# Designing a minibinder for a Bacteroidales DUF4252 domain-containing protein

Target sequence: MKKATLMLVLTMAGSLAASAQDFASRFMMDFSKDTTIHCQTISPKMMEKLVNVHRKNNERAEARQLIAKLKSARIIQGADKPKYFLHAEKMLKHNRQRFIPLNQSTARGNNQIFVRRKEDFIIELIMLNKDSAAGTFTIVNLTGDMDDEFIRVLSGNK

Starting binder: NDDDEEEEIKELLRISALIMNIVLTLLNLGFKIFGKKKSEDKKESQKKIIRKQIKALRRLLKIARKKGVDPELVDRIQKYADRVDKELDQ

The two are predicted to dock like this:
């Protein structure tokens, strides 16, 4: 009994380590041979440097509402091709227990927001967009400790 | 030391430009996702956030230019900031 319990704990620890990758990095791996889509990344280390600069030189309330709550950020951009948007939706479907729509109006269509929550915070946010007029496809993937104020600023609400 | 300071300024410039691009993308997508007819107060509040980010970026651009840090990078980021300012005045 005790030896079987110990083996279960070790297995679970390995699984938790494997789940550390963010959504955008998994998307880019699935399209690793595609040179027509590009990913811009702000790593946690880069984000820390920016937060320190804001603290030293000039603290601004509006900038703090967005930037100070982020740990990392990625933007994927490319042409509006069905394979990109459909693949991103498939990735979300395979992880519906982890990624939940922010609300019903962001669950479907050309513009979607999915979130992963821990306690009272959003720890990962994913925005999907396809814009036929501009001919563009975009993924935004944020990690951090995003609260209700972050969402209010993003949505333009008070 | 001067070499370390120049690399730090260059790195901060790149990070600040990327943050501004992310903020712009977030606000543009937020507009598309949460409604096509936002009130003028909400649009103005979002423009205020973007203008403050541009102001911070322009301060870094001024420092980098005075120190001669990577003039080609400074010029690209300056042109980007100018384009964003022009779009905000629309």
């Amino acid at each position: 009994m005790k030896k079987a319990t110990l083996m279960l704990v070790l297995t679970m620890a390995g699984s938790l380590a494997a789940s550390a990758q963010d959504f955008a990095s998994r998307f880019m791996m699935d399209f690793s041979k595609d040179t027509t889509i590009h990913c811009q990344t702000i790593s946690p280390k880069m984000m820390e440097k920016l937060v320190n600069v804001h603290r030293k030189n000039n603290e601004r309330a509006e900038a703090r509402q967005l930037i100070a709550k982020l740990k990392s950020a990625r933007i994927i951009q490319g042409a509006d091709k069905p394979k990109y948007f459909l693949h991103a939706e498939k990735m979300l479907k395979h992880n519906r227990q982890r990624f939940i729509p922010l609300n019903q109006s962001t669950a479907r269509g050309n513009n979607q927001i999915f979130v992963r929550r821990k306690e009272d915070f959003i720890i990962e946010l994913i925005m999907l967009n396809k814009d036929s007029a501009a001919g563009t496809f975009t993924i935004v993937n944020l990690t951090g400790d995003m609260d209700d104020e972050f969402i209010r600023v993003l949505s333009g609400n008070k | 030391n001067d070499d370390d300071e120049e690399e730090e300024i260059k790195e901060l410039l790149r990070i600040s430009a990327l943050i501004m691009n992310i903020v712009l993308t977030l606000l543009n997508l937020g507009f598309k996702i949460f409604g096509k007819k936002k009130s003028e107060d909400k649009k103005e509040s979002q423009k205020k956030i973007i203008r403050k980010q541009i102001k911070a970026l322009r301060r870094l651009l001024k420092i980098a230019r005075k120190k001669g840090v990577d003039p080609e990078l400074v010029d690209r980021i300056q042109k980007y900031a100018d384009r964003v300012d022009k779009e905000l005045d629309q």

All structures and binding outcomes here are computed, and none has been tested by experiment.

## Binder helices 1 and 3

Q: Is the D3E+I19L+R76Y variant predicted to bind more poorly than the reference (the best binder so far, here the starting one)?

A: No, it is predicted to bind better and becomes the reference. In helix 1, E3 makes no lasting contact, and L19 keeps isoleucine's place against the target's I42, L50 and I67. In helix 3, Y76 reaches target L8 and L10 and hydrogen-bonds to the V9 backbone, whereas arginine had no stable partner. That may help, but no edit is tested alone.

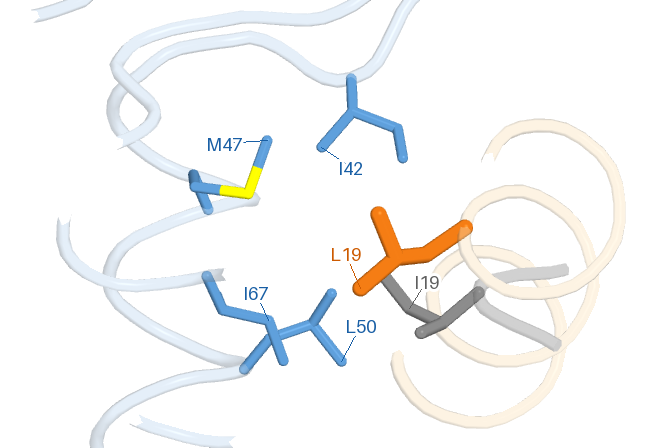
I19L with target I42, M47, L50 and I67, showing the old side chain in gray, the new in orange and the target in blue. Dashes in these pictures mark polar contacts in a single prediction; the text goes by what most predictions agree on, which may be fewer bonds.

Q: Does L18G+L27Y leave the target more firmly bound in the model?

A: No, much less firmly, and no reliable pose emerges. Binder L18 lay against the target's Q40 and I42, and L27 against its L154. Glycine removes a side chain and tends to loosen helices, while tyrosine adds bulk and a hydroxyl. Either could be responsible.

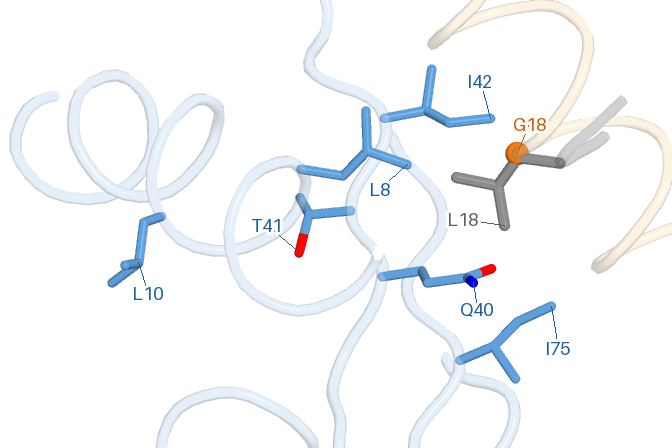
L18G with target Q40, I42 and I75.

Q: Would you expect L73H to destabilise the complex?

A: Yes, it is likely destabilised. Leucine in helix 3 only grazed the target's L10, and histidine finds no lasting partner. Binder N21 and Y76 both lose target L8, so the effect may be indirect.

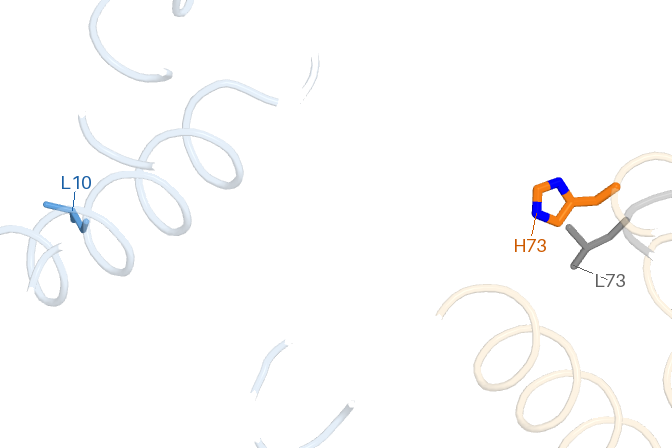
L73H with target L10.

## Along helix 1 and the adjoining loop

Q: Does L12Y+T25N+F34R compromise predicted recognition of the target?

A: Yes, severely, leaving no trustworthy pose. Binder L12 met the target's K49 and V53, T25 its I75 and V140, and F34 its T106, I113 and S155. More polar side chains probably suit these largely nonpolar contacts poorly, though the blame cannot be divided.

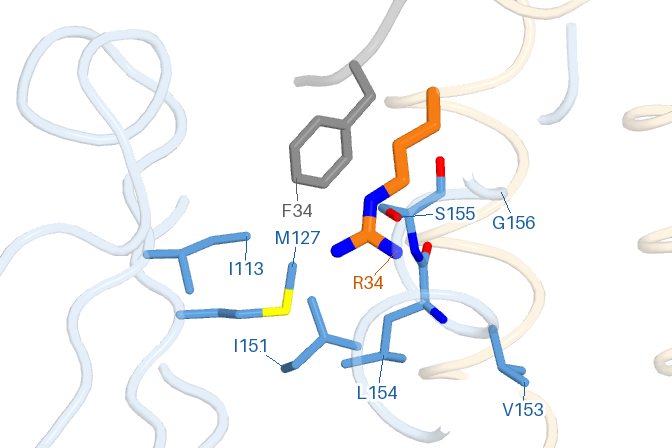
F34R laid onto the earlier pose, with target I113, M127 and S155.

Q: Does I22F+L29H do anything to predicted binding?

A: Yes, it weakens it. F22 keeps the target's A73 and I75 and adds I42, V140 and L142. H29 keeps target M127 and N129 and adds a backbone hydrogen bond to N111. However, binder I15 loses target I42 and F34 loses T106, so the new rings may disturb the fit nearby.

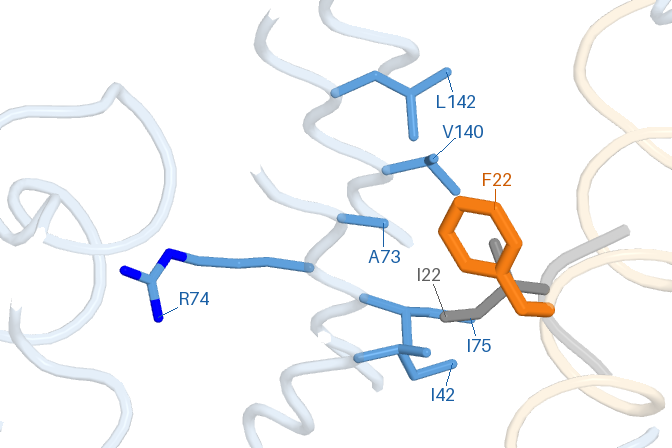
I22F with target I42, A73, I75, V140 and L142.

Q: Is the L27F variant predicted to be a poorer binder than the reference?

A: No, a far better one, and it becomes the reference. Leucine touched the target's L154, while phenylalanine spans both V153 and L154. The larger ring probably covers this hydrophobic patch more fully. Binder Q46 also gains a hydrogen bond to the target's L154 backbone.

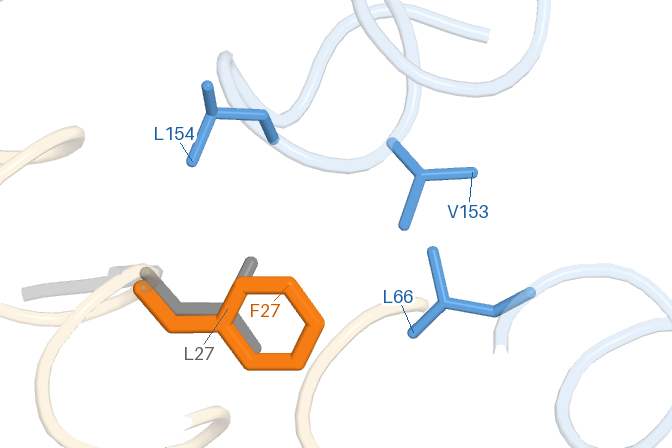
L27F with target L66, V153 and L154.

Q: Does L12V+L18F give a firmer modelled hold on the target?

A: No, a much looser one. Binder position 12 trades the target's K49 for V53. F18 keeps target Q40 and I42 but swaps M12 for L8 and L10, while binder V84 and E87 lose target L6. The ring may displace the target's N-terminal stretch, or valine may weaken the helix.

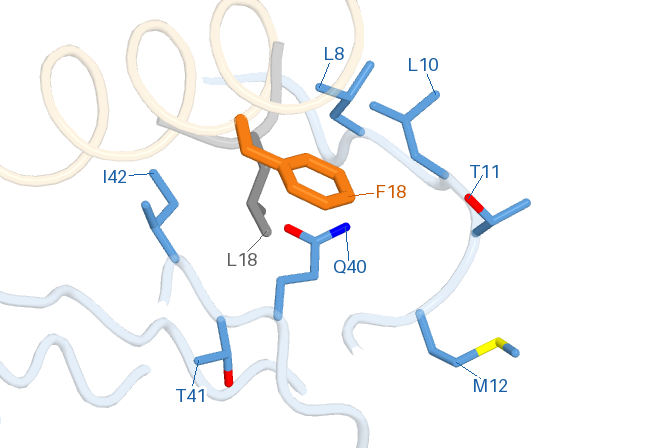
L18F with target L8, L10, M12, Q40 and I42.

Q: Would you expect I33V+K38L to make the complex less stable?

A: No, it is likely stabilised, and this variant becomes the reference. V33 holds the target's N111 and I113 as isoleucine did. In the binder's loop, L38 rests on target G156, where lysine had no lasting contact. This nonpolar addition may outweigh the loss of binder Q46's hydrogen bond, although neither edit is isolated.

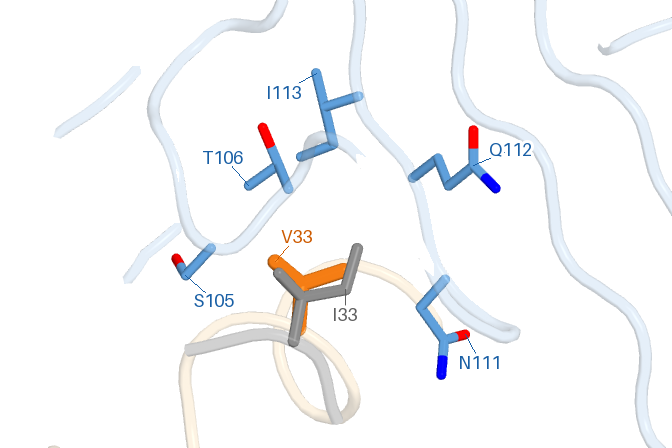
I33V with target T106, N111 and I113.

## Helix 2 and its surroundings

Q: Does Q53E impair recognition in the model?

A: Yes, badly. Glutamine in helix 2 only brushed the target's A63. Glutamate forms a salt bridge with target R60, but the binder adopts a different pose. A negative charge here may be incompatible with the reference's fit, and a new ion pair does not guarantee a gain.

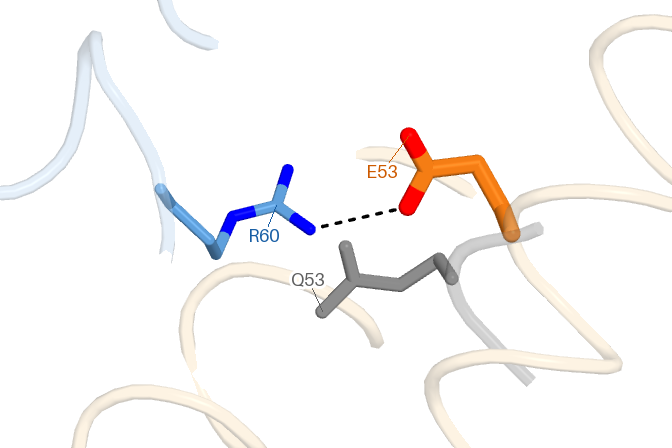
Q53E with target R60, the old binder laid onto the new pose.

Q: Does Q46F+Q53E+R83Y change predicted binding at all?

A: Yes, it weakens it greatly. Binder Q46 lay on the target's G156, whereas F46 only skims V153. E53 grazes target H54, A63 and I67, with no salt bridge. In helix 3, Y83 trades faint contacts with target A134 and T136 for packing against L6. Q53E alone is costly enough to account for the result.

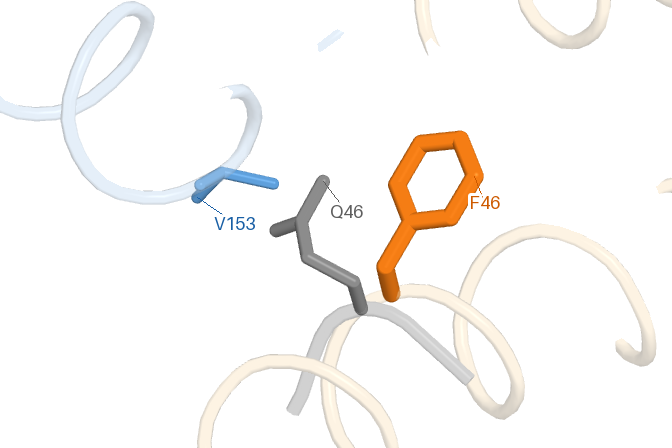
Q46F with target V153, the old binder laid onto the new pose.

Q: Is I49L+L73H predicted to bind more poorly than the reference?

A: Yes, far more poorly. The pose shifts, binder position 49 moves from the target's E62 to V153, and binder I15 loses target L50. H73 gives up leucine's faint contact with target Q40. L73H was already unfavorable alone, so both edits are suspect.

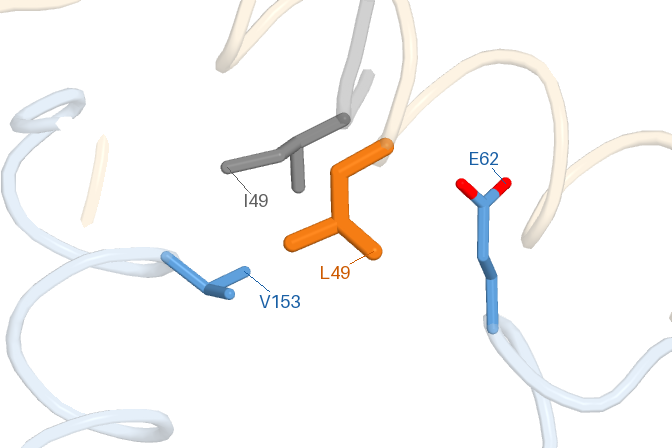
I49L with target E62 and V153, the old binder laid onto the new pose.

Q: Does I49L alone leave the target more firmly bound in the prediction?

A: No, much less firmly. Leucine lies against the target's E62 just as isoleucine did, and binder K52 even gains a salt bridge to it. The contacts do not explain the drop, though isoleucine's branching may matter to the local fit.

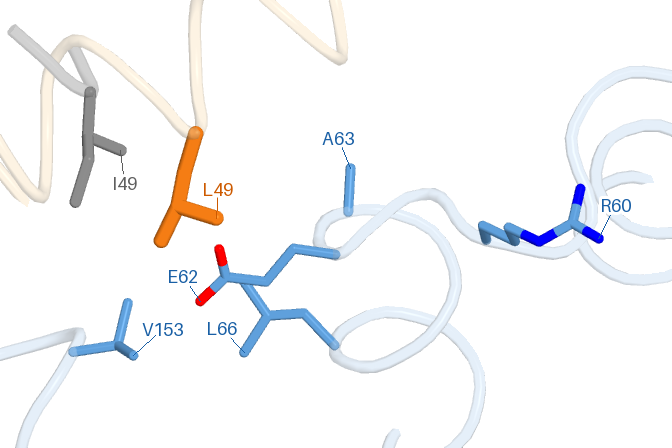
I49L with target R60, E62, A63, L66 and V153.

Q: Would you expect V33T+Q53E+I63V to destabilise the complex?

A: Yes, likely by a wide margin. T33 keeps the target's N111 and I113 and adds T106. E53 moves from target A63 to I67, and binder position 63 has no stable target contact before or after. Q53E is again a plausible cause, but the others may contribute.

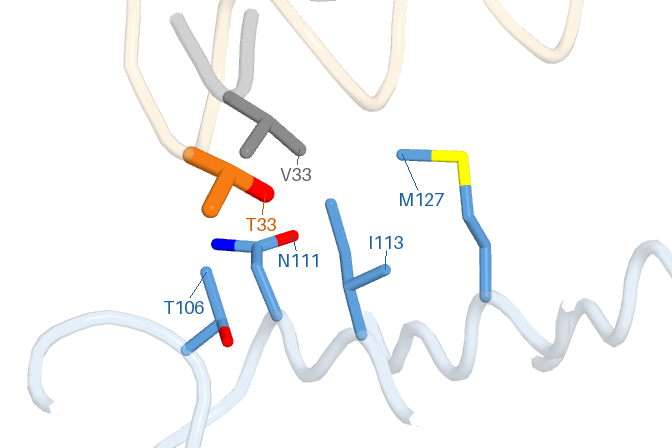
V33T with target T106, N111, I113 and M127.

## Helix 1 and the target's strands

Q: Does S16A+L26I+L29F compromise predicted recognition?

A: Yes, severely. A16 retains only target L50 among serine's faint contacts. I26 extends from target L142 to M127, V140 and L154, and F29 spreads across N111–I113 and M127–N129, losing T138. Meanwhile binder F34 loses target I113 and L19 loses M47, which suggests crowding rather than a closer fit.

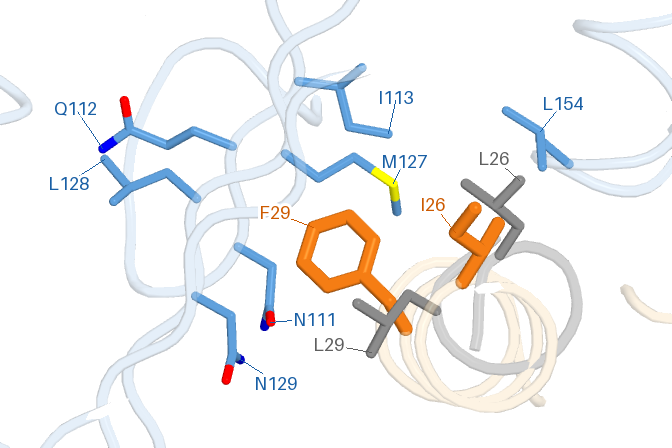
L29F+L26I with target N111, I113, M127, N129 and L154.

Q: Does L26F+K32A+L38W do anything to modelled binding?

A: Yes, it weakens it sharply. F26 leaves the target's L142 for L125, M127 and L154. A32 forfeits lysine's salt bridge with target D131, and W38 merely grazes S155 where leucine rested on G156. Binder F27 also loses target V153. Any of these losses could matter.

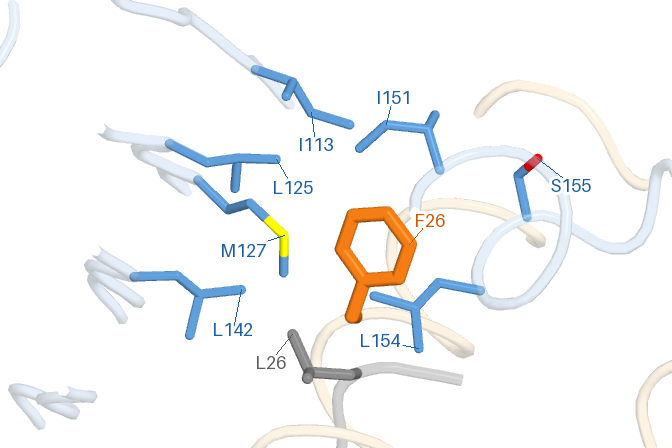
L26F with target L125, M127, L142 and L154.

Q: Is the V33T+R83Y variant predicted to be a poorer binder than the reference?

A: Yes, a poorer one. T33 again adds the target's T106 to N111 and I113, Y83 again leaves target A134 and T136 for L6, and binder L19 loses target L50. Threonine resembles valine in shape, but its hydroxyl may be unwelcome beside target I113. Neither edit is isolated.

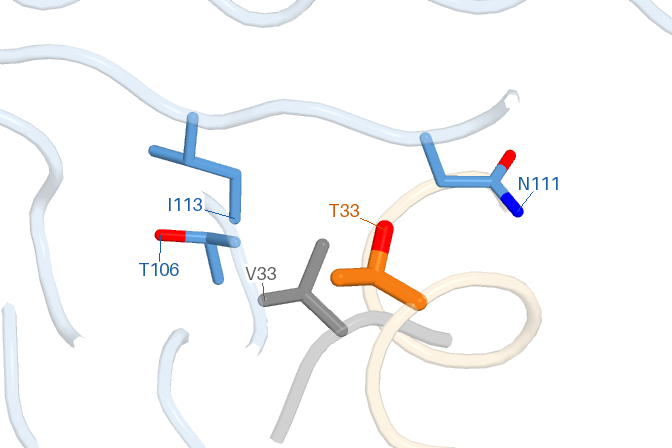
V33T with target T106, N111 and I113.

## The whole interface

The best design carries D3E+I19L+L27F+I33V+K38L+R76Y. It has a confidently modelled interface and is predicted to bind far better than the starting binder.

Final binder: NDEDEEEEIKELLRISALLMNIVLTLFNLGFKVFGKKLSEDKKESQKKIIRKQIKALRRLLKIARKKGVDPELVDYIQKYADRVDKELDQ

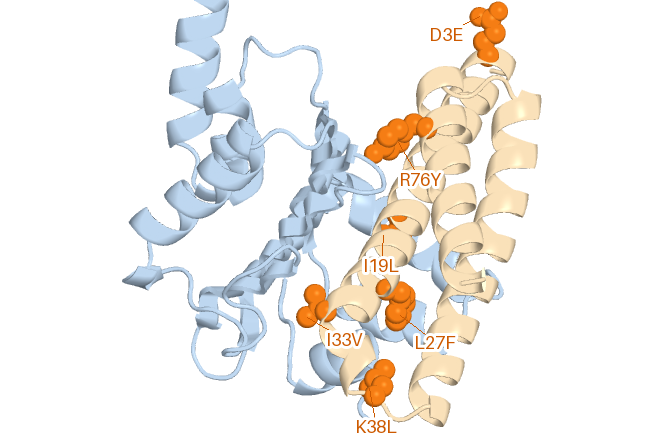
The final complex, with the target pale blue, the binder pale orange and side chains that differ from the start as orange spheres.

The predictions favor a largely hydrophobic face on binder helix 1. Aliphatic I15, L18, L19, I22 and V23 cover the target's I42, M46, L50, I67 and I75, while L26, L29 and V33 meet its L142, M127 and I113. Aromatic rings suit binder position 34, against target L102 and I113, and especially position 27, against target L66 and V153.

Around that face, the favored design pairs K32 with target D131, rests L38 and Q46 on target G156, and sets I49 against target E62. Y76 ends up hydrogen-bonded to target Q77.

The clearest edits to avoid are Q53E, I49L and L73H, each unfavorable alone. Rings at binder positions 18, 22, 26 and 29, and polar replacements at 33 and 34, also fare poorly, though only in combinations. For this target, the predictions favor preserving the fit of helix 1 over simply adding contacts.